Nanobody Mutations at the Surface of SarZ

The target is the HTH-type transcriptional regulator SarZ: MEKNIGRLVKKASNQLGREFDQFAKPYDLTGTQMSIIDFLSHDWKEEYFQQDIEKEFNIQRSTTTVLLQRMEKKELIYRQVSQKDARQKSVHLTQKAQDLVAECRSYFQLQEKELEERFSEDEIAIFEKILDYYVKKK

The starting binder is a nanobody (VHH): EVQLVESGGGLVQPGRSLTLSCAASGSTLSFFAVGWYRQAPGKQRELVAAIYGGTTNYADSVKGRFTISRDNAKNSIYLQMNSLRPEDTALYYCARSGLFRSSFAYWGQGTQVTVSS

Computed backbone of the complex, before any changes:
Amino acid sequence: MEKNIGRLVKKASNQLGREFDQFAKPYDLTGTQMSIIDFLSHDWKEEYFQQDIEKEFNIQRSTTTVLLQRMEKKELIYRQVSQKDARQKSVHLTQKAQDLVAECRSYFQLQEKELEERFSEDEIAIFEKILDYYVKKK
Amino acid sequence: EVQLVESGGGLVQPGRSLTLSCAASGSTLSFFAVGWYRQAPGKQRELVAAIYGGTTNYADSVKGRFTISRDNAKNSIYLQMNSLRPEDTALYYCARSGLFRSSFAYWGQGTQVTVSS
Repeated sequence: MEKNIGRLVKKASNQLGREFDQFAKPYDLTGTQMSIIDFLSHDWKEEYFQQDIEKEFNIQRSTTTVLLQRMEKKELIYRQVSQKDARQKSVHLTQKAQDLVAECRSYFQLQEKELEERFSEDEIAIFEKILDYYVKKK
Repeated sequence: EVQLVESGGGLVQPGRSLTLSCAASGSTLSFFAVGWYRQAPGKQRELVAAIYGGTTNYADSVKGRFTISRDNAKNSIYLQMNSLRPEDTALYYCARSGLFRSSFAYWGQGTQVTVSS
């Protein structure tokens, strides 16, 4: 039994990442690329910017820039000058990426169902609270 | 289980106001995307308003008239609906994003809003 909570969180993150990468591999994608496709596929905002991705995935600007450049080269996203802020470019899914949205959503839906079948509502709520603490910790 | 319960719907005259409430149980709303959707008879469900982080988004048809807000202490979201029009008649649902995905995964049962003279 792992007794170091900090190390356990890192190991769990690594394990989830490996499993998601394996799911994404047949589509010539990484798990992170599929997660960004899922994120951008919603109509939560009129426009999405790089900073939205940095914030959602808790990754540094420089890392996000490289990630988005790679996704653009793979024709998964494109950028446009924002109509609301000409200093920024909004990030949009290509049709190629849109065709993958259903696959991404199905995978995540199964992962959520598996968790909900194994753990109670109270356990999941506590887990969310603890994870949120670490995400917001400065 | 995650439960979302809407309230505050009803029959109102055009030009009047309503406030919809959505109370969550079984999970906290903080950190997740939350929103209001509506479905008119014979139409597909459409986004009305959403909160993601500190940012709000509104459908063009409701901008300037509706305001979404969230009270994390009460684990609730609200939709203030001003200057109501007959076109706003619909079943209004609140929603929360999922644990592993960004899409809205949890939905309430809906509260009916009817705008008619």

The site is largely acidic, with hydrophobic patches. The binder's CDR3 lies against helical target residues F108, E112, L115 and I124, and reaches across to D38. CDR1 meets target E128 and D132, while CDR2 and the framework gather around the target loop bearing W44. Numbering is sequential along each chain and follows no antibody scheme.

All structures and effects come from computational prediction, not measurement. Each design is made from, and compared with, the best so far, called the reference.

Design 1. Binding to the target under F100->M is predicted to be impaired. In CDR3, F100 rests against target F108, Q111, E112 and L115, and its backbone hydrogen-bonds to E112. The mutant cannot be placed reliably, so its contacts are unknown. The ring may help seat this version of the loop, and it stays.

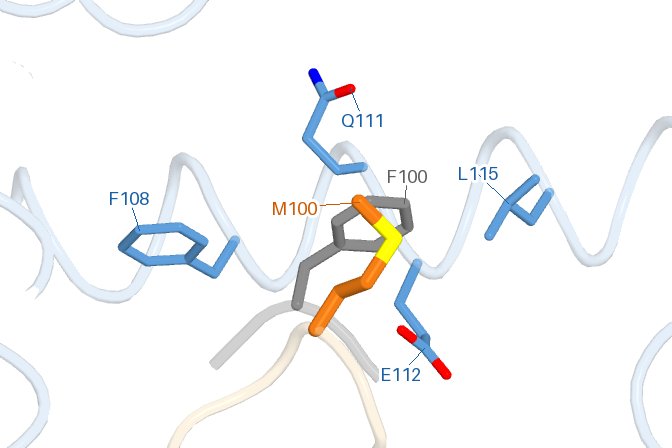
F100->M, with the old side chain gray, the new one orange, and target F108, Q111, E112 and L115 blue. Dashes in these pictures mark polar contacts in a single prediction; only those that persist from model to model count as bonds in the text.

Design 2. In this binder, F100->Y together with S102->I reduces predicted binding. Binder S102 hydrogen-bonds to target D38 through both side chain and backbone, and touches W44. Isoleucine removes its hydroxyl, while tyrosine adds one to the ring at 100. No dependable complex emerges, and neither mutation can be blamed alone. Both are dropped.

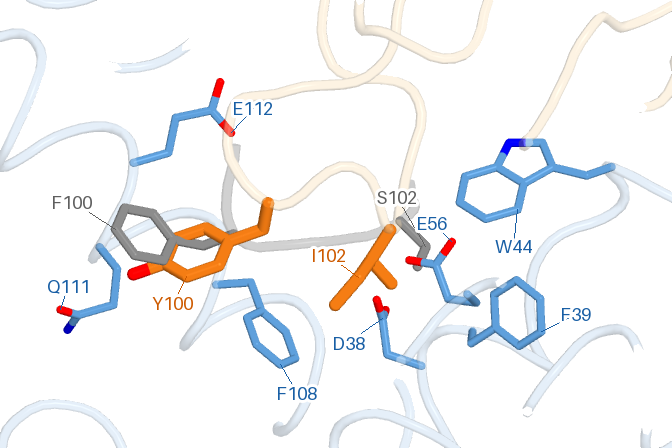
F100->Y and S102->I, with target D38, W44, F108 and E112.

Design 3. Provided R101->I is present, the binder's grip on the target is expected to hold. Isoleucine keeps this CDR3 position against target F108 and Q109 but gives up the salt bridge to E112. Binder L99 also loses contacts, while binder S30 and S102 gain hydrogen bonds to target D132 and H42, respectively. These changes may cancel, and the reference stands.

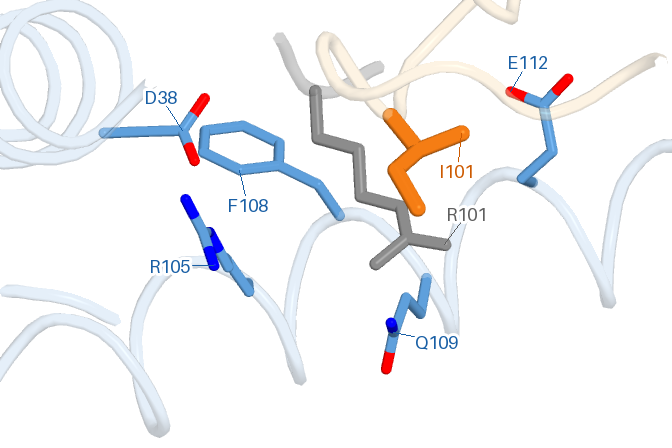
R101->I, with target F108, Q109 and E112.

Design 4. Modelled binding under T28->P is impaired. T28 in CDR1 only grazes target E128, so lost contact hardly explains the result, and the mutant's placement is uncertain. Proline restricts the backbone and may distort the loop. Threonine stays.

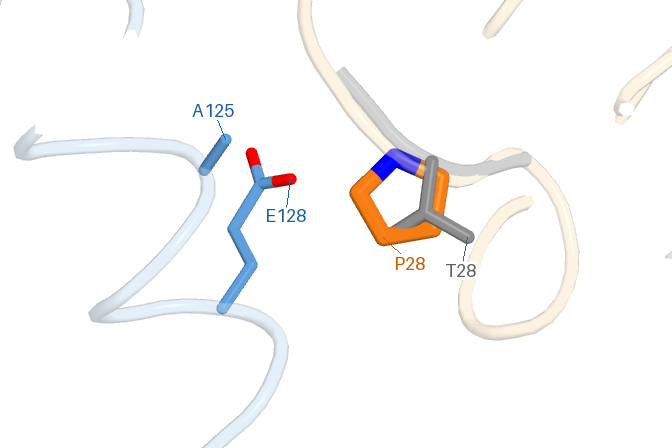
T28->P laid onto the reference pose, near target A125 and E128.

Design 5. In this binder, F32->Y with R101->G boosts predicted binding. In CDR1, Y32 keeps the ring's contact with target E128 and adds a hydrogen bond, a natural pairing of hydroxyl and carboxylate. G101 surrenders the salt bridge to target E112 and merely brushes D38 and F108, but may let CDR3 settle differently. The contributions cannot be separated, and both mutations enter the reference.

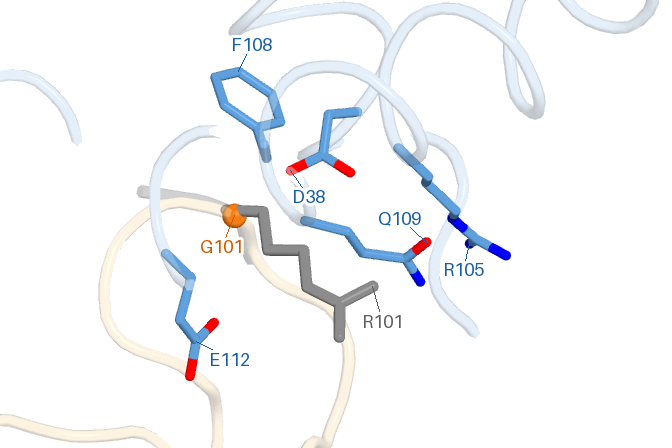
R101->G, with target D38, F108, Q109 and E112.

Design 6. With G54->L present, the binder's hold is expected to loosen. G54 in CDR2 lies just within reach of target K55, and leucine finds no lasting partner. The contacts do not explain the loss, though the loop may need glycine's backbone freedom. G54 is retained.

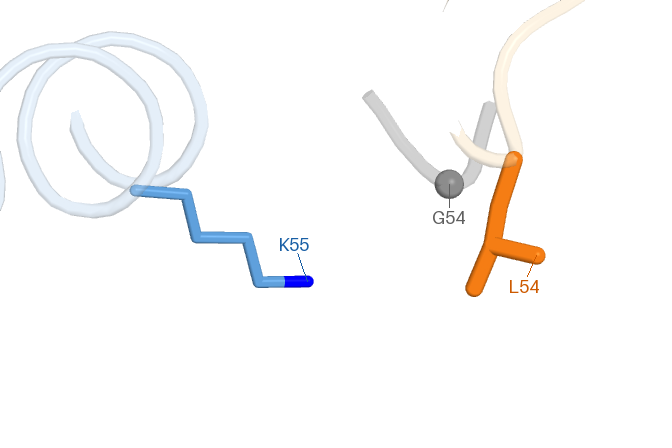
G54->L beside target K55.

Design 7. Computed binding under G26->R is preserved. Glycine at this CDR1 position scarcely meets target E121, whereas arginine forms a salt bridge with D122. Binder S27, however, loses its hydrogen bond to target E128, which may offset the new pair. The reference is unchanged.

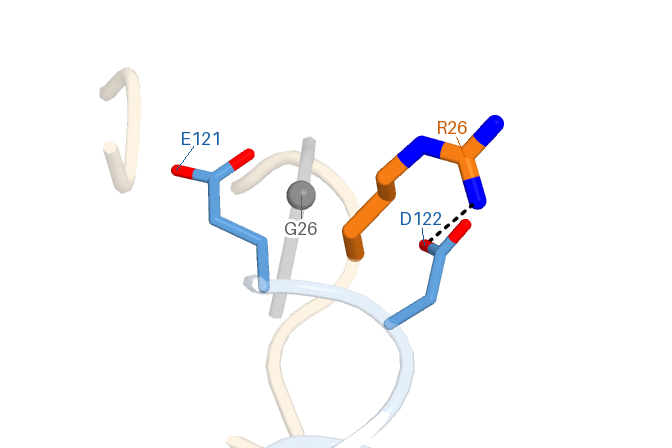
G26->R, with target E121 and D122.

Design 8. In this binder, L99->Y boosts predicted binding. Tyrosine keeps leucine's backbone hydrogen bond to target E112 and its contacts with E112 and I124, and also reaches L115. Elsewhere in CDR3, F100 gains a backbone hydrogen bond to target E112, and binder Y106 settles against target E116. The larger side chain plausibly fills this helical surface better. Y99 is carried forward.

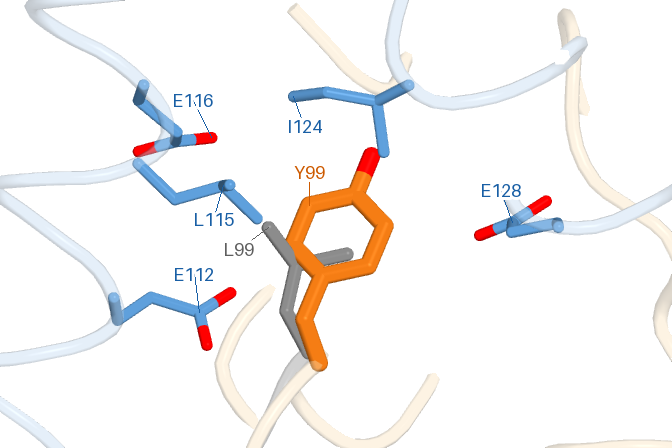
L99->Y, with target E112, L115, E116 and I124.

Design 9. Provided F31->H is present, the modelled grip holds. F31 in CDR1 leans on target E128 and D132. Histidine leaves E128 but stays against D132 and hydrogen-bonds to it. Binder Y99 picks up contact with target E128, while binder E1 loses a backbone hydrogen bond to target E121. The exchange appears even, and F31 stays.

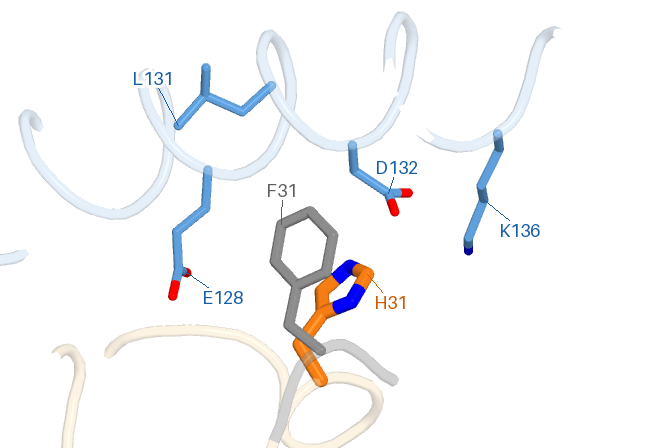
F31->H, with target E128, L131, D132 and K136.

Design 10. Predicted binding under F31->I is preserved. Isoleucine retains contact with target E128 but not D132. Binder S102 gains a backbone hydrogen bond to target H42, and binder S103 meets target R105. Position 31 seems not to require a ring, and the reference stands.

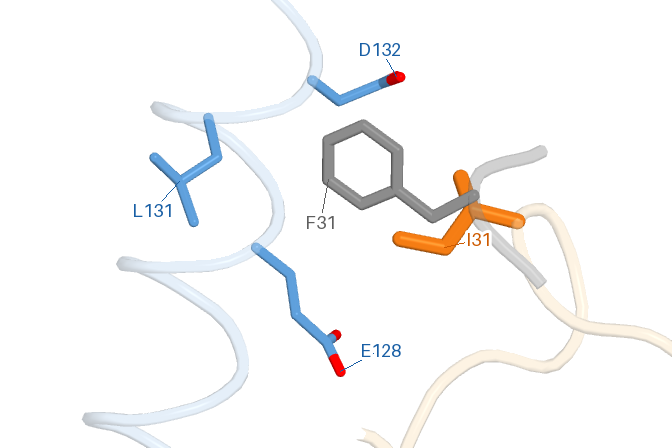
F31->I, with target E128, L131 and D132.

Design 11. In this binder, Y99->V sharply reduces predicted binding. Valine keeps the backbone hydrogen bond and still touches target E112 and L115, but no longer reaches I124. Binder Y106 also loses its packing against target E116. Since leucine and tyrosine both contact I124, reach probably matters at position 99. Tyrosine stays.

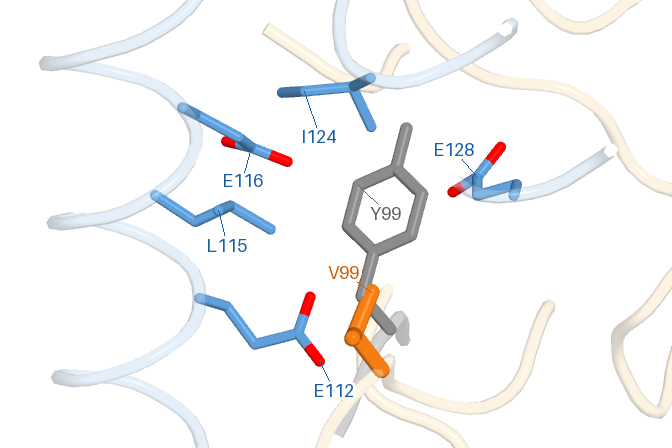
Y99->V, with target E112, L115, E116 and I124.

Design 12. With Y52->R present, the binder's grip is expected to hold. In the current reference, Y52 of CDR2 rests on target W44. Arginine keeps that contact, adds F39 and forms a salt bridge with E56. Meanwhile, target H42 gains contact with binder F104 but loses a backbone hydrogen bond from binder S103. The added contacts bring no clear advantage, so Y52 remains.

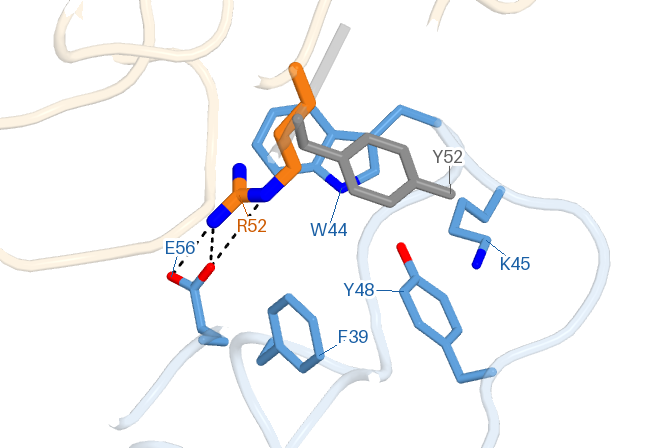
Y52->R, with target F39, W44 and E56.

Design 13. Modelled binding under S102->Q is preserved. Glutamine keeps the backbone hydrogen bond to target D38 but loses serine's side-chain bond to it and the contact with W44. Instead it lies along target D38, F39 and H42 and hydrogen-bonds to E56. One polar arrangement apparently substitutes for another, and S102 is retained.

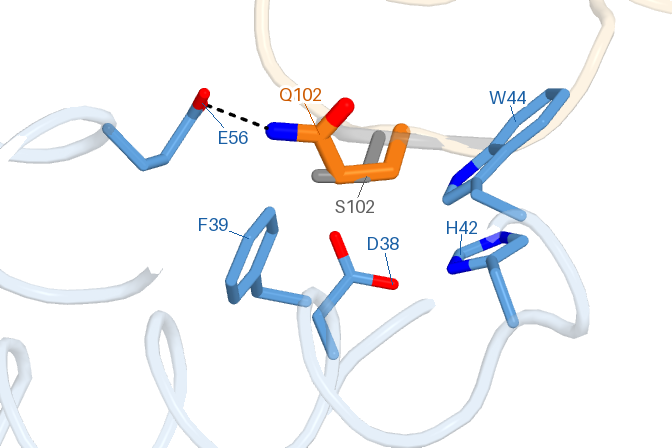
S102->Q, with target D38, F39, H42, W44 and E56.

Design 14. In this binder, F100->T greatly reduces predicted binding. The mutant has no trustworthy placement on the target. Short, branched and polar, threonine is probably ill suited to the surface that phenylalanine covers across target F108, Q111, E112 and L115. The reference stands.

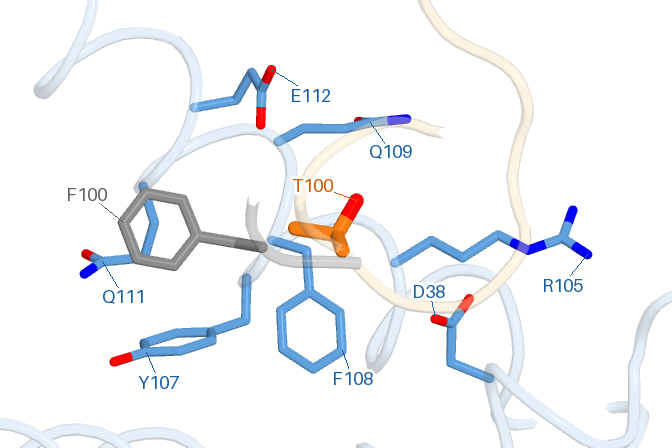
F100->T laid onto the reference pose, near target F108, Q111 and E112.

Design 15. Provided F100->M is present, the binder's hold is predicted to tighten. Methionine gives up target F108 but keeps Q111, E112, L115 and the backbone hydrogen bond. Binder N57 loses its bond to the backbone of target W44, so the contacts do not explain the gain. The same mutation fares worse in design 1, without binder Y32, G101 and Y99, which suggests that its value depends on the surrounding sequence. M100 joins the reference.

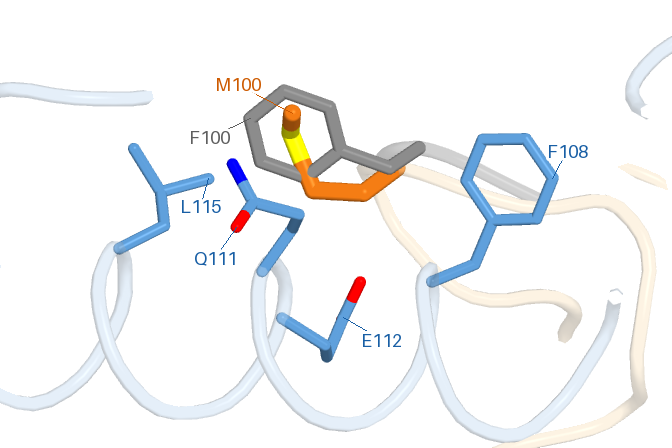
F100->M, with target F108, Q111, E112 and L115.

Design 16. Predicted binding under F104->V is improved. Both side chains at this CDR3 position touch target W44. With valine, binder Y37 and A50 also close against that tryptophan, and Y37 hydrogen-bonds to target H42. Binder Y52, T55 and N57 lose packing with target E56, K45 and W44, respectively. The smaller residue may let W44 sit nearer the framework. V104 is kept.

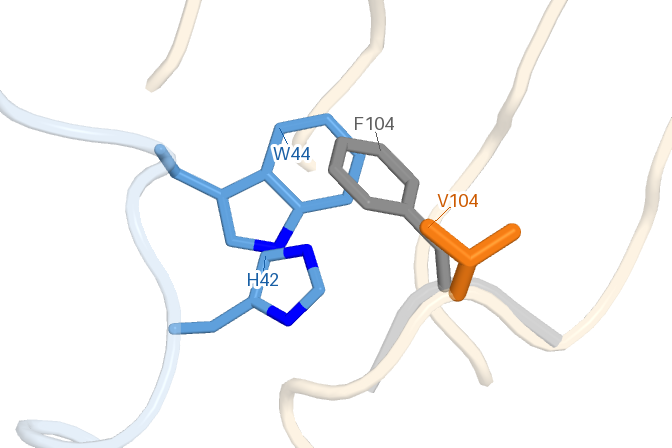
F104->V, with target H42 and W44.

Design 16 is the best overall and is predicted to bind far better than the start. It carries F32->Y, L99->Y, F100->M, R101->G and F104->V.

Its sequence is: EVQLVESGGGLVQPGRSLTLSCAASGSTLSFYAVGWYRQAPGKQRELVAAIYGGTTNYADSVKGRFTISRDNAKNSIYLQMNSLRPEDTALYYCARSGYMGSSVAYWGQGTQVTVSS

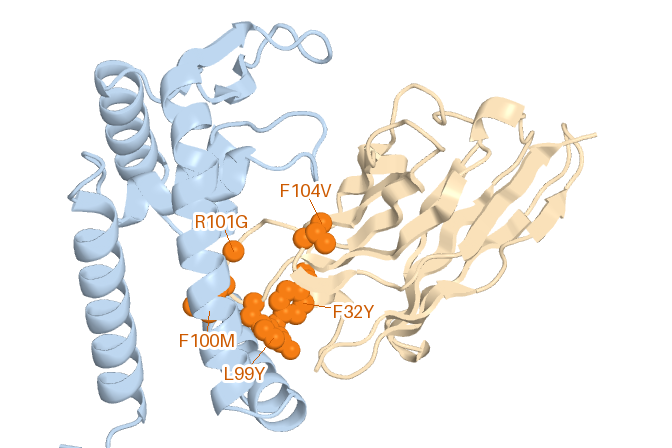
The final complex, with the target pale blue, the binder pale orange and the mutated side chains as orange spheres.

Against SarZ, the predictions favor a CDR3 that offers backbone hydrogen bonds to target E112 from positions 99 and 100. Position 99 does best with tyrosine, which reaches both target L115 and I124. Position 100 suits a sizeable hydrophobic residue, phenylalanine or methionine according to context. Binder 102 accepts polar serine or glutamine beside target D38, and valine at binder 104 is favored where binder A33, Y37, A50 and Y52 surround target W44. Binder Y32, hydrogen-bonded to target E128, is favored in combination with binder G101.

The predictions disfavor short, branched residues at binder 99 and 100, proline at 28 and leucine at 54. Despite the acidic surface, new salt bridges from binder 26 or 52 bring no clear gain, so fit appears to matter more than added charge.